Editing a helical minibinder against an HxlR family regulator

The target, an HxlR family transcriptional regulator from Actinomycetes (possibly one domain of it): MGQLKDAQAGTDSEARCQIVRSLDIVGEKWSLLIVRDALRGNTRFSEFRDSLGAPSDILATRLAKLVEAGVLEKRAYREPGSRERSSYHLTESGQGLALVIGALVQWGDEFHPYSGGASSRMVDAHDREPVELAFVTASGEALGPDEVSFVPGPAARVTW

The starting binder: SLKDEVLDIFEEYKNKAEEIDEKGGPEEKFRITVGAFEILRDDILDNENLTEDDVKEFEEDLERILERLKQ

The site includes the target's helical residues Phe45, Arg49 and much of Ser56 to Glu68, alongside Lys74, Arg85, Ser86 and Tyr88 on strands and Arg83 on a loop. All structures and binding effects here are computed, and none is measured. Each mutant is made from, and compared with, the working design, the best so far. Edited residues always belong to the binder, and their named partners to the target.

What do Arg31→His and Leu40→Asn do? Both lie in the binder's second helix, where Arg31 forms a salt bridge with Glu68 and Leu40 rests on Ser56, Asp57 and Ala60.

Result: Computed binding goes down sharply, and the mutant has no reliable placement. Histidine is short and mostly uncharged, and asparagine is polar, so either the lost bridge or the lost hydrophobic contact could be responsible.

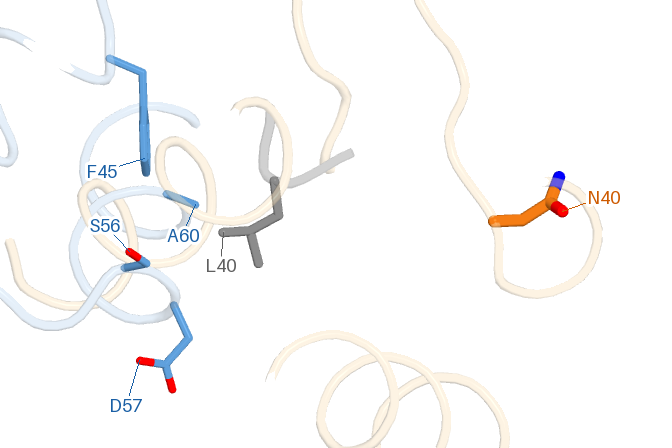
Leu40→Asn beside target Phe45, Ser56, Asp57 and Ala60, with the old side chain gray, the new one orange and the target's residues blue. The close-ups each come from a single predicted structure, whose polar contacts are dashed; the text goes by what most predictions agree on, which may be fewer bonds.

How do Glu38→Asp and Glu59→Thr fare? Glu38, in the second helix, grazes Lys74, while Glu59, in the third, pairs with Arg83.

Result: Computed binding hardly moves, so the starting design stays. Asp38 still grazes Lys74 and Thr59 leaves the interface. Binder Asp42 now pairs with Arg83, which may compensate.

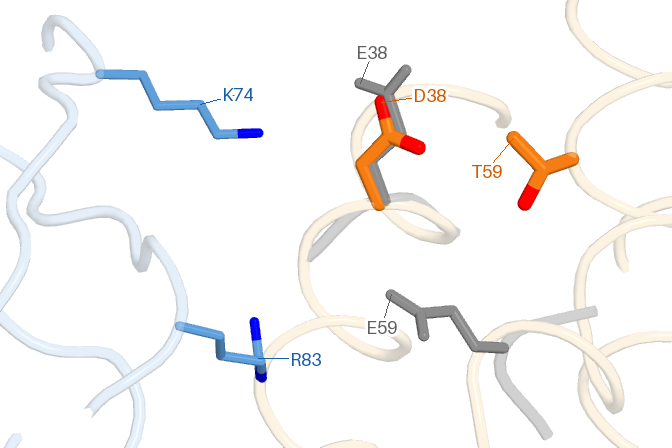
Glu38→Asp and Glu59→Thr with target Lys74 and Arg83.

What about Ser1→Gly and Asp53→Glu? Ser1 starts the chain and Asp53 sits in the third helix, neither in steady contact with the target.

Result: The pair is expected to enhance affinity, and this mutant becomes the working design. The new residues also stay clear of the target, so contacts do not explain the gain.

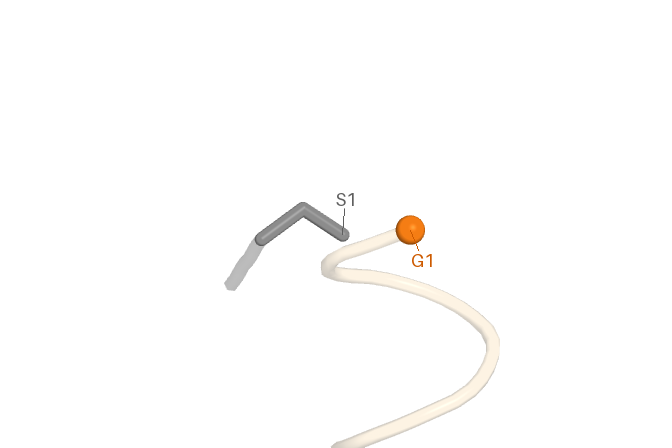
Ser1→Gly, with no target residue close enough to draw.

What follows from Glu28→Gln and Asp43→Gly, both in the second helix? Glu28 lies against Glu68, while Asp43 leans on Phe45 and bridges to Arg49.

Result: Computed binding goes down, and the edits are dropped. Gln28 still meets Glu68, but Gly43 loses the bridge and only brushes Phe45. Glycine, which lacks a side chain and loosens helices, is the likelier cause.

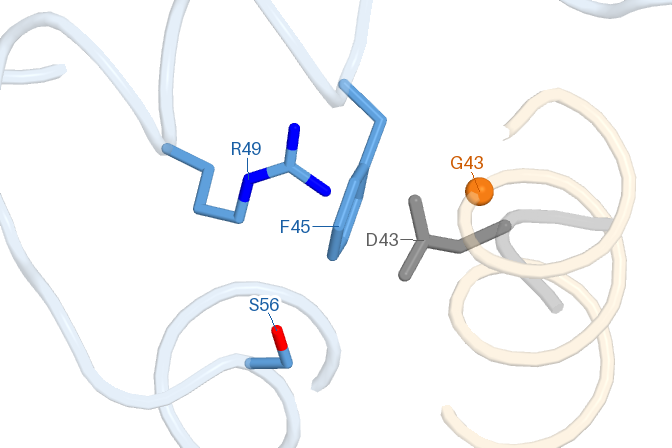
Asp43→Gly near target Phe45, Arg49 and Ser56.

Do Ile20→Val and Ile44→Tyr matter? These isoleucines, in the first and second helices, have no lasting target contact.

Result: Computed binding goes up greatly, and both edits join the working design. Neither new residue engages the target, but the interface shifts. Binder Glu38 gains a salt bridge to Lys74, binder Tyr13 releases target Asp57 and Thr61, and binder Asp61 settles against Asp57. Altered packing within the binder may reseat its helices, though neither edit can be credited alone.

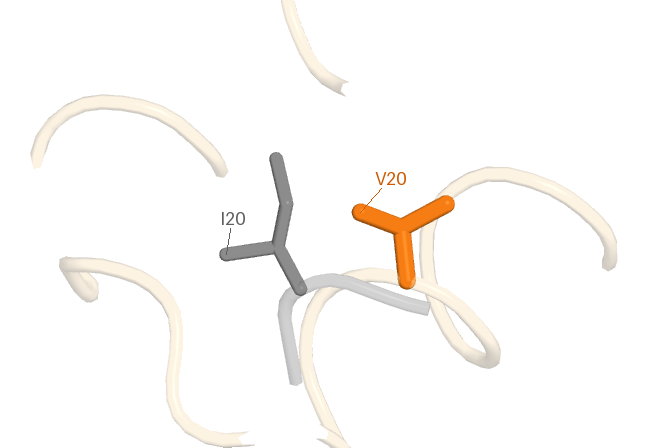
Ile20→Val, with no target residue within drawing range.

What happens with Gly35→Val and Leu45→Glu in the second helix? Gly35 just reaches Ala64, and Leu45 lies on Arg83.

Result: A large fall in affinity is predicted, with no dependable docked structure. Glutamate could in principle pair with arginine, so the stronger suspect is valine crowding the tight spot opposite Ala64.

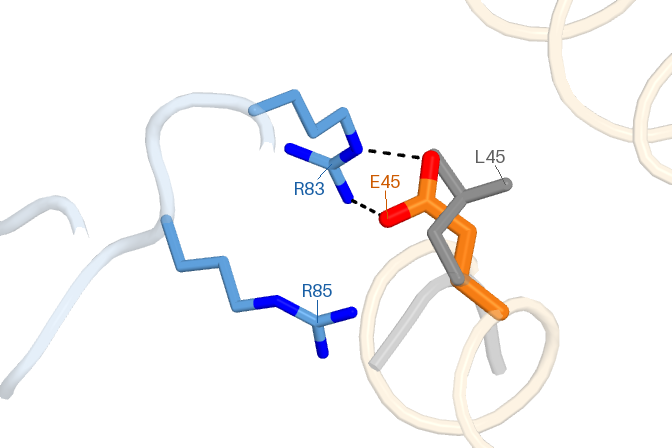
Leu45→Glu beside target Arg83 and Arg85.

How about Leu7→Lys and Asp21→Lys? Both positions are in the first helix, without steady target partners.

Result: These edits are expected to reduce affinity and are not kept. The lysines make no stable target contact, but binder Tyr13 returns to target Asp57 and Thr61, while binder Asp61 and Arg64 stop packing on Asp57. The added charge may disturb how the binder's helices sit together.

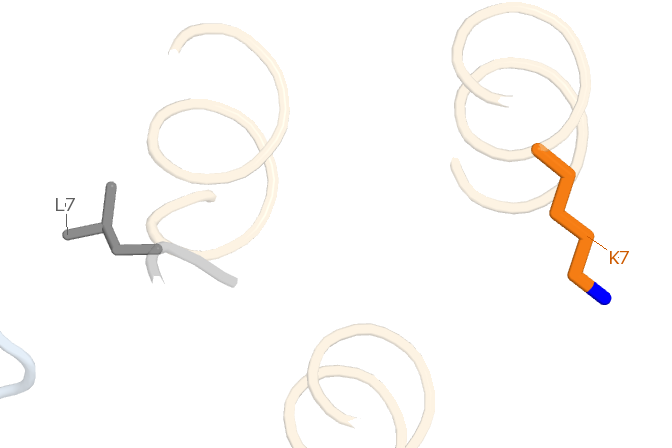
Leu7→Lys, with no target residue near enough to show.

What comes of Ile32→Trp and Ala36→Phe? In the second helix, Ile32 covers Ala64, Lys65 and Glu68, and Ala36 meets Ala60.

Result: Computed binding goes down steeply, and the complex becomes uncertain. The two helices approach closely here, probably leaving too little room for one or both aromatic rings.

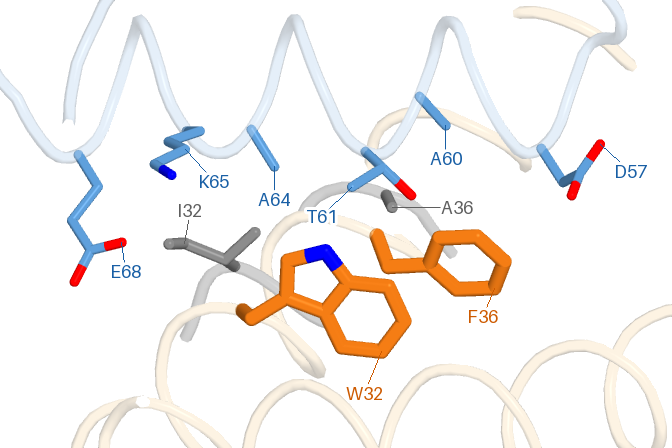
Ile32→Trp and Ala36→Phe against target Ala60, Thr61, Ala64, Lys65 and Glu68.

What do Ile32→Val and Leu40→Pro bring? Ile32 lies across Ala64, Lys65 and Glu68, and Leu40 now nestles among Phe45, Ser56 and Ala60.

Result: The prediction is much weaker binding, without a trustworthy arrangement. Valine removes just one carbon, whereas proline strips away leucine's reach and breaks helical hydrogen bonding, making it the likelier culprit.

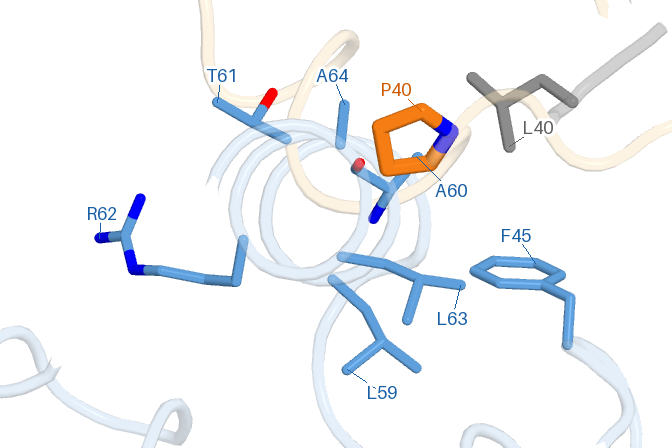
Leu40→Pro near target Phe45, Ala60, Leu63 and Ala64.

How does the second helix respond to Asp43→Trp and Asp46→Tyr? Asp43 contacts Phe45 and Arg49, and Asp46 forms a salt bridge with Arg83.

Result: Computed binding is essentially level, and the working design stands. Trp43 lies against Phe45 and Arg49, Tyr46 packs and hydrogen-bonds with Arg85, and binder Asp42 replaces Glu38 as the partner of Lys74. Aromatic packing seems to offset the lost bridges. Since glycine at 43 accompanied a decline, having a side chain there may matter more than its charge.

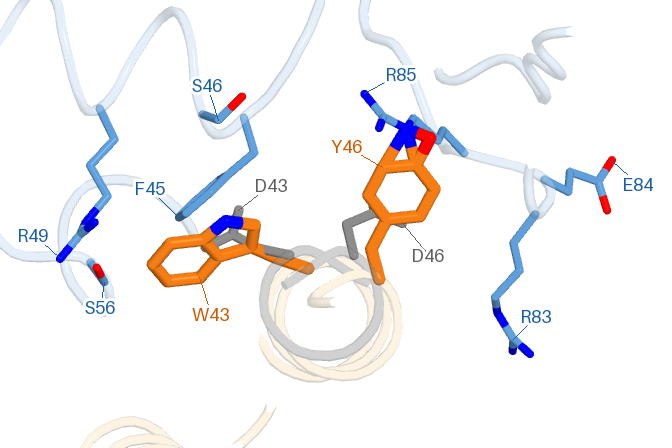
Asp43→Trp and Asp46→Tyr with target Phe45, Arg49, Arg83 and Arg85.

What is the effect of Leu40→His and Leu45→Tyr? Leu40 touches Phe45, Ser56 and Ala60, and Leu45 touches Arg83.

Result: Expected affinity drops a long way, and no convincing complex emerges. A rigid, polar histidine probably suits leucine's niche poorly, though the tyrosine may contribute.

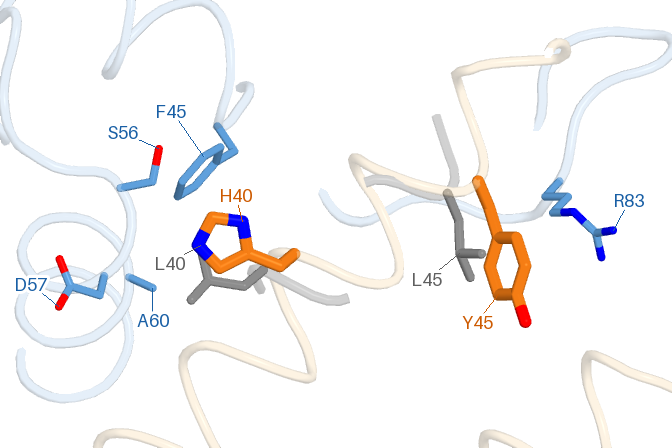
Leu40→His and Leu45→Tyr with target Phe45, Ser56, Ala60 and Arg83.

Where do Ile39→Ser and Leu40→Pro lead? Ile39, in the second helix, sits in a pocket of Phe45, Ala60, Leu63, Ala64 and Tyr88, with Leu40 next to it on Phe45, Ser56 and Ala60.

Result: Computed binding goes down heavily, leaving the binder's position unresolved. Serine would leave a hydrophobic pocket underfilled, but the proline alone might account for the loss.

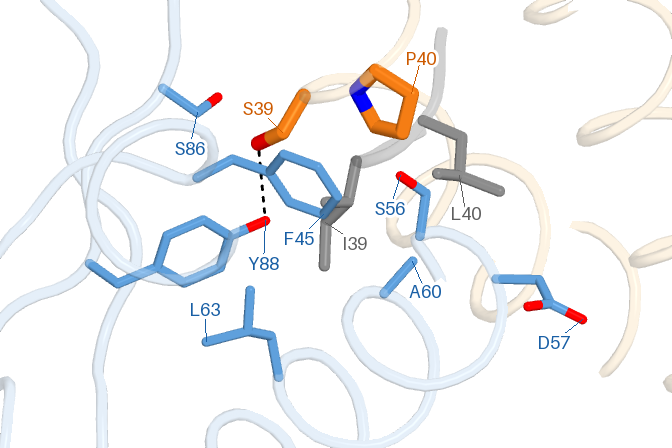
Ile39→Ser and Leu40→Pro among target Phe45, Ala60, Leu63 and Tyr88.

What about Ile39→Trp with Asp61→Asn? Ile39 occupies that same pocket, while Asp61, in the third helix, lies against the like-charged Asp57.

Result: This pair is expected to reduce affinity severely, and the model cannot place the binder with confidence. Asparagine should ease repulsion, so tryptophan overfilling the pocket is the more plausible explanation.

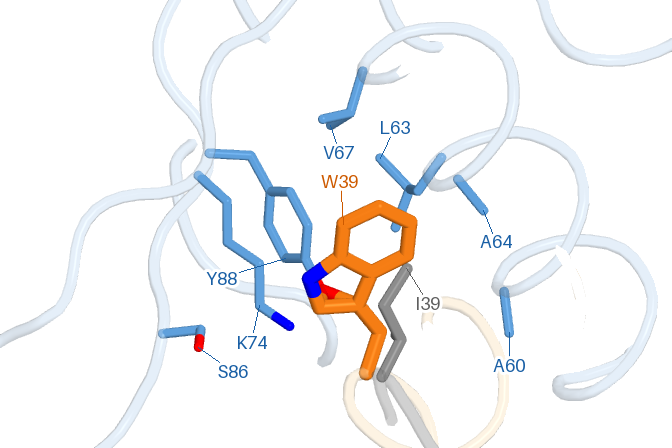
Ile39→Trp among target Ala60, Leu63, Ala64 and Tyr88.

Do Glu28→Gln and Arg68→Tyr change things? Glu28 sits by the like-charged Glu68. Arg68, in the third helix, bridges to Asp57 and hydrogen-bonds to its backbone and to Thr61.

Result: Computed binding holds steady, and neither edit is adopted. Gln28 stays on Glu68 without the repulsion, and Tyr68 simply rests on Thr61. The arginine's bonds may be dispensable, or the two effects may cancel.

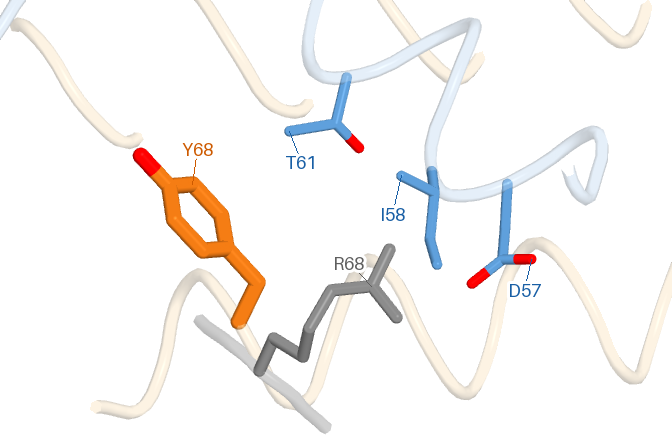
Arg68→Tyr near target Asp57, Ile58 and Thr61.

How do Ala36→Ser and Arg68→Phe compare? Ala36 meets Ala60, and Arg68 bonds with Asp57 and Thr61.

Result: Little change in affinity is predicted, so the working design remains. Ser36 is small enough to keep the Ala60 contact. Phe68 has no steady partner, which suggests again that the arginine's bonds add little.

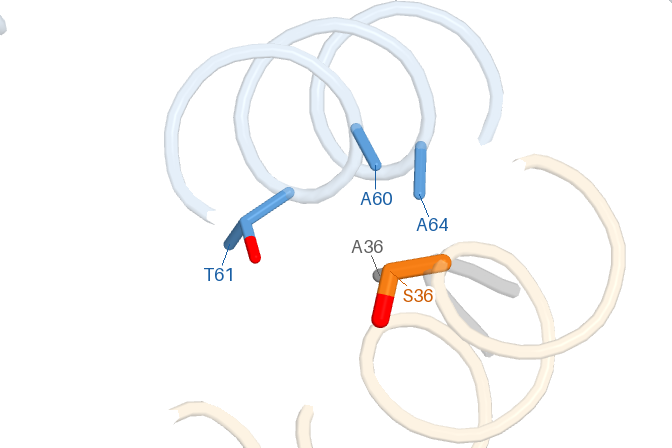
Ala36→Ser facing target Ala60, Thr61 and Ala64.

What do Leu45→Val and Asp61→Glu do? Leu45 rests on Arg83, and Asp61 on Asp57.

Result: Computed binding stays about the same, and the edits are left out. Both residues keep their partners, and binder Ala36 adds a contact with target Thr61. Preserving the chemistry at each position probably explains the tolerance.

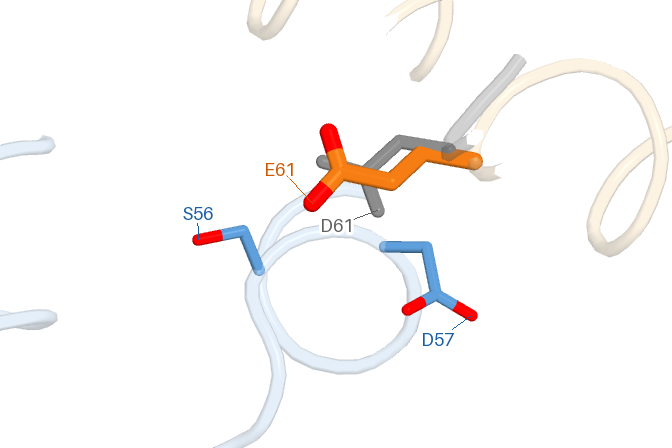
Asp61→Glu beside target Ser56 and Asp57.

The best design carries Ser1→Gly, Ile20→Val, Ile44→Tyr and Asp53→Glu, and is predicted to bind far better than the start, with a confidently modelled interface: GLKDEVLDIFEEYKNKAEEVDEKGGPEEKFRITVGAFEILRDDYLDNENLTEEDVKEFEEDLERILERLKQ

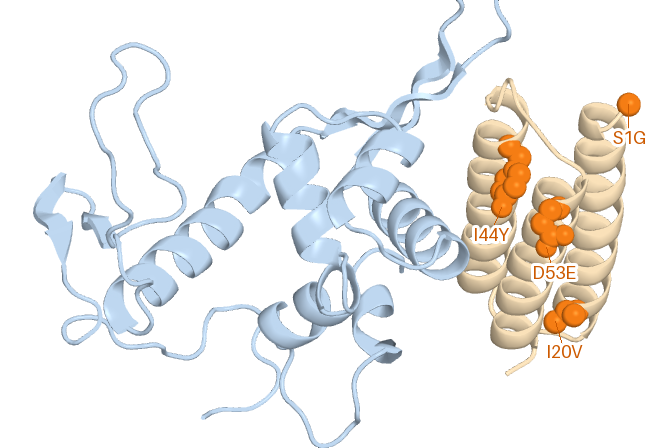
The final complex, with the target pale blue, the binder pale orange and the side chains changed from the start as orange spheres.

For this target, the predictions favor a binder helix anchored by medium-sized hydrophobic side chains: Ile39 in the pocket between target Phe45, Leu63 and Tyr88, Leu40 beside it, and Ile32 over target Ala64 and Lys65. They favor small residues at binder positions 35 and 36, opposite the target's alanines, and an acid or aromatic at 43, against target Phe45 and Arg49. Binder Arg31 and Glu38 complement target Glu68 and Lys74, while binder positions 46, 59 and 68 appear more forgiving.

The predictions argue against bulky rings at 32, 36 or 39, polar residues or proline at 40, and glycine at 43, although each was tried only alongside another edit. Positions away from the interface deserve attention too, since every retained edit lies at one.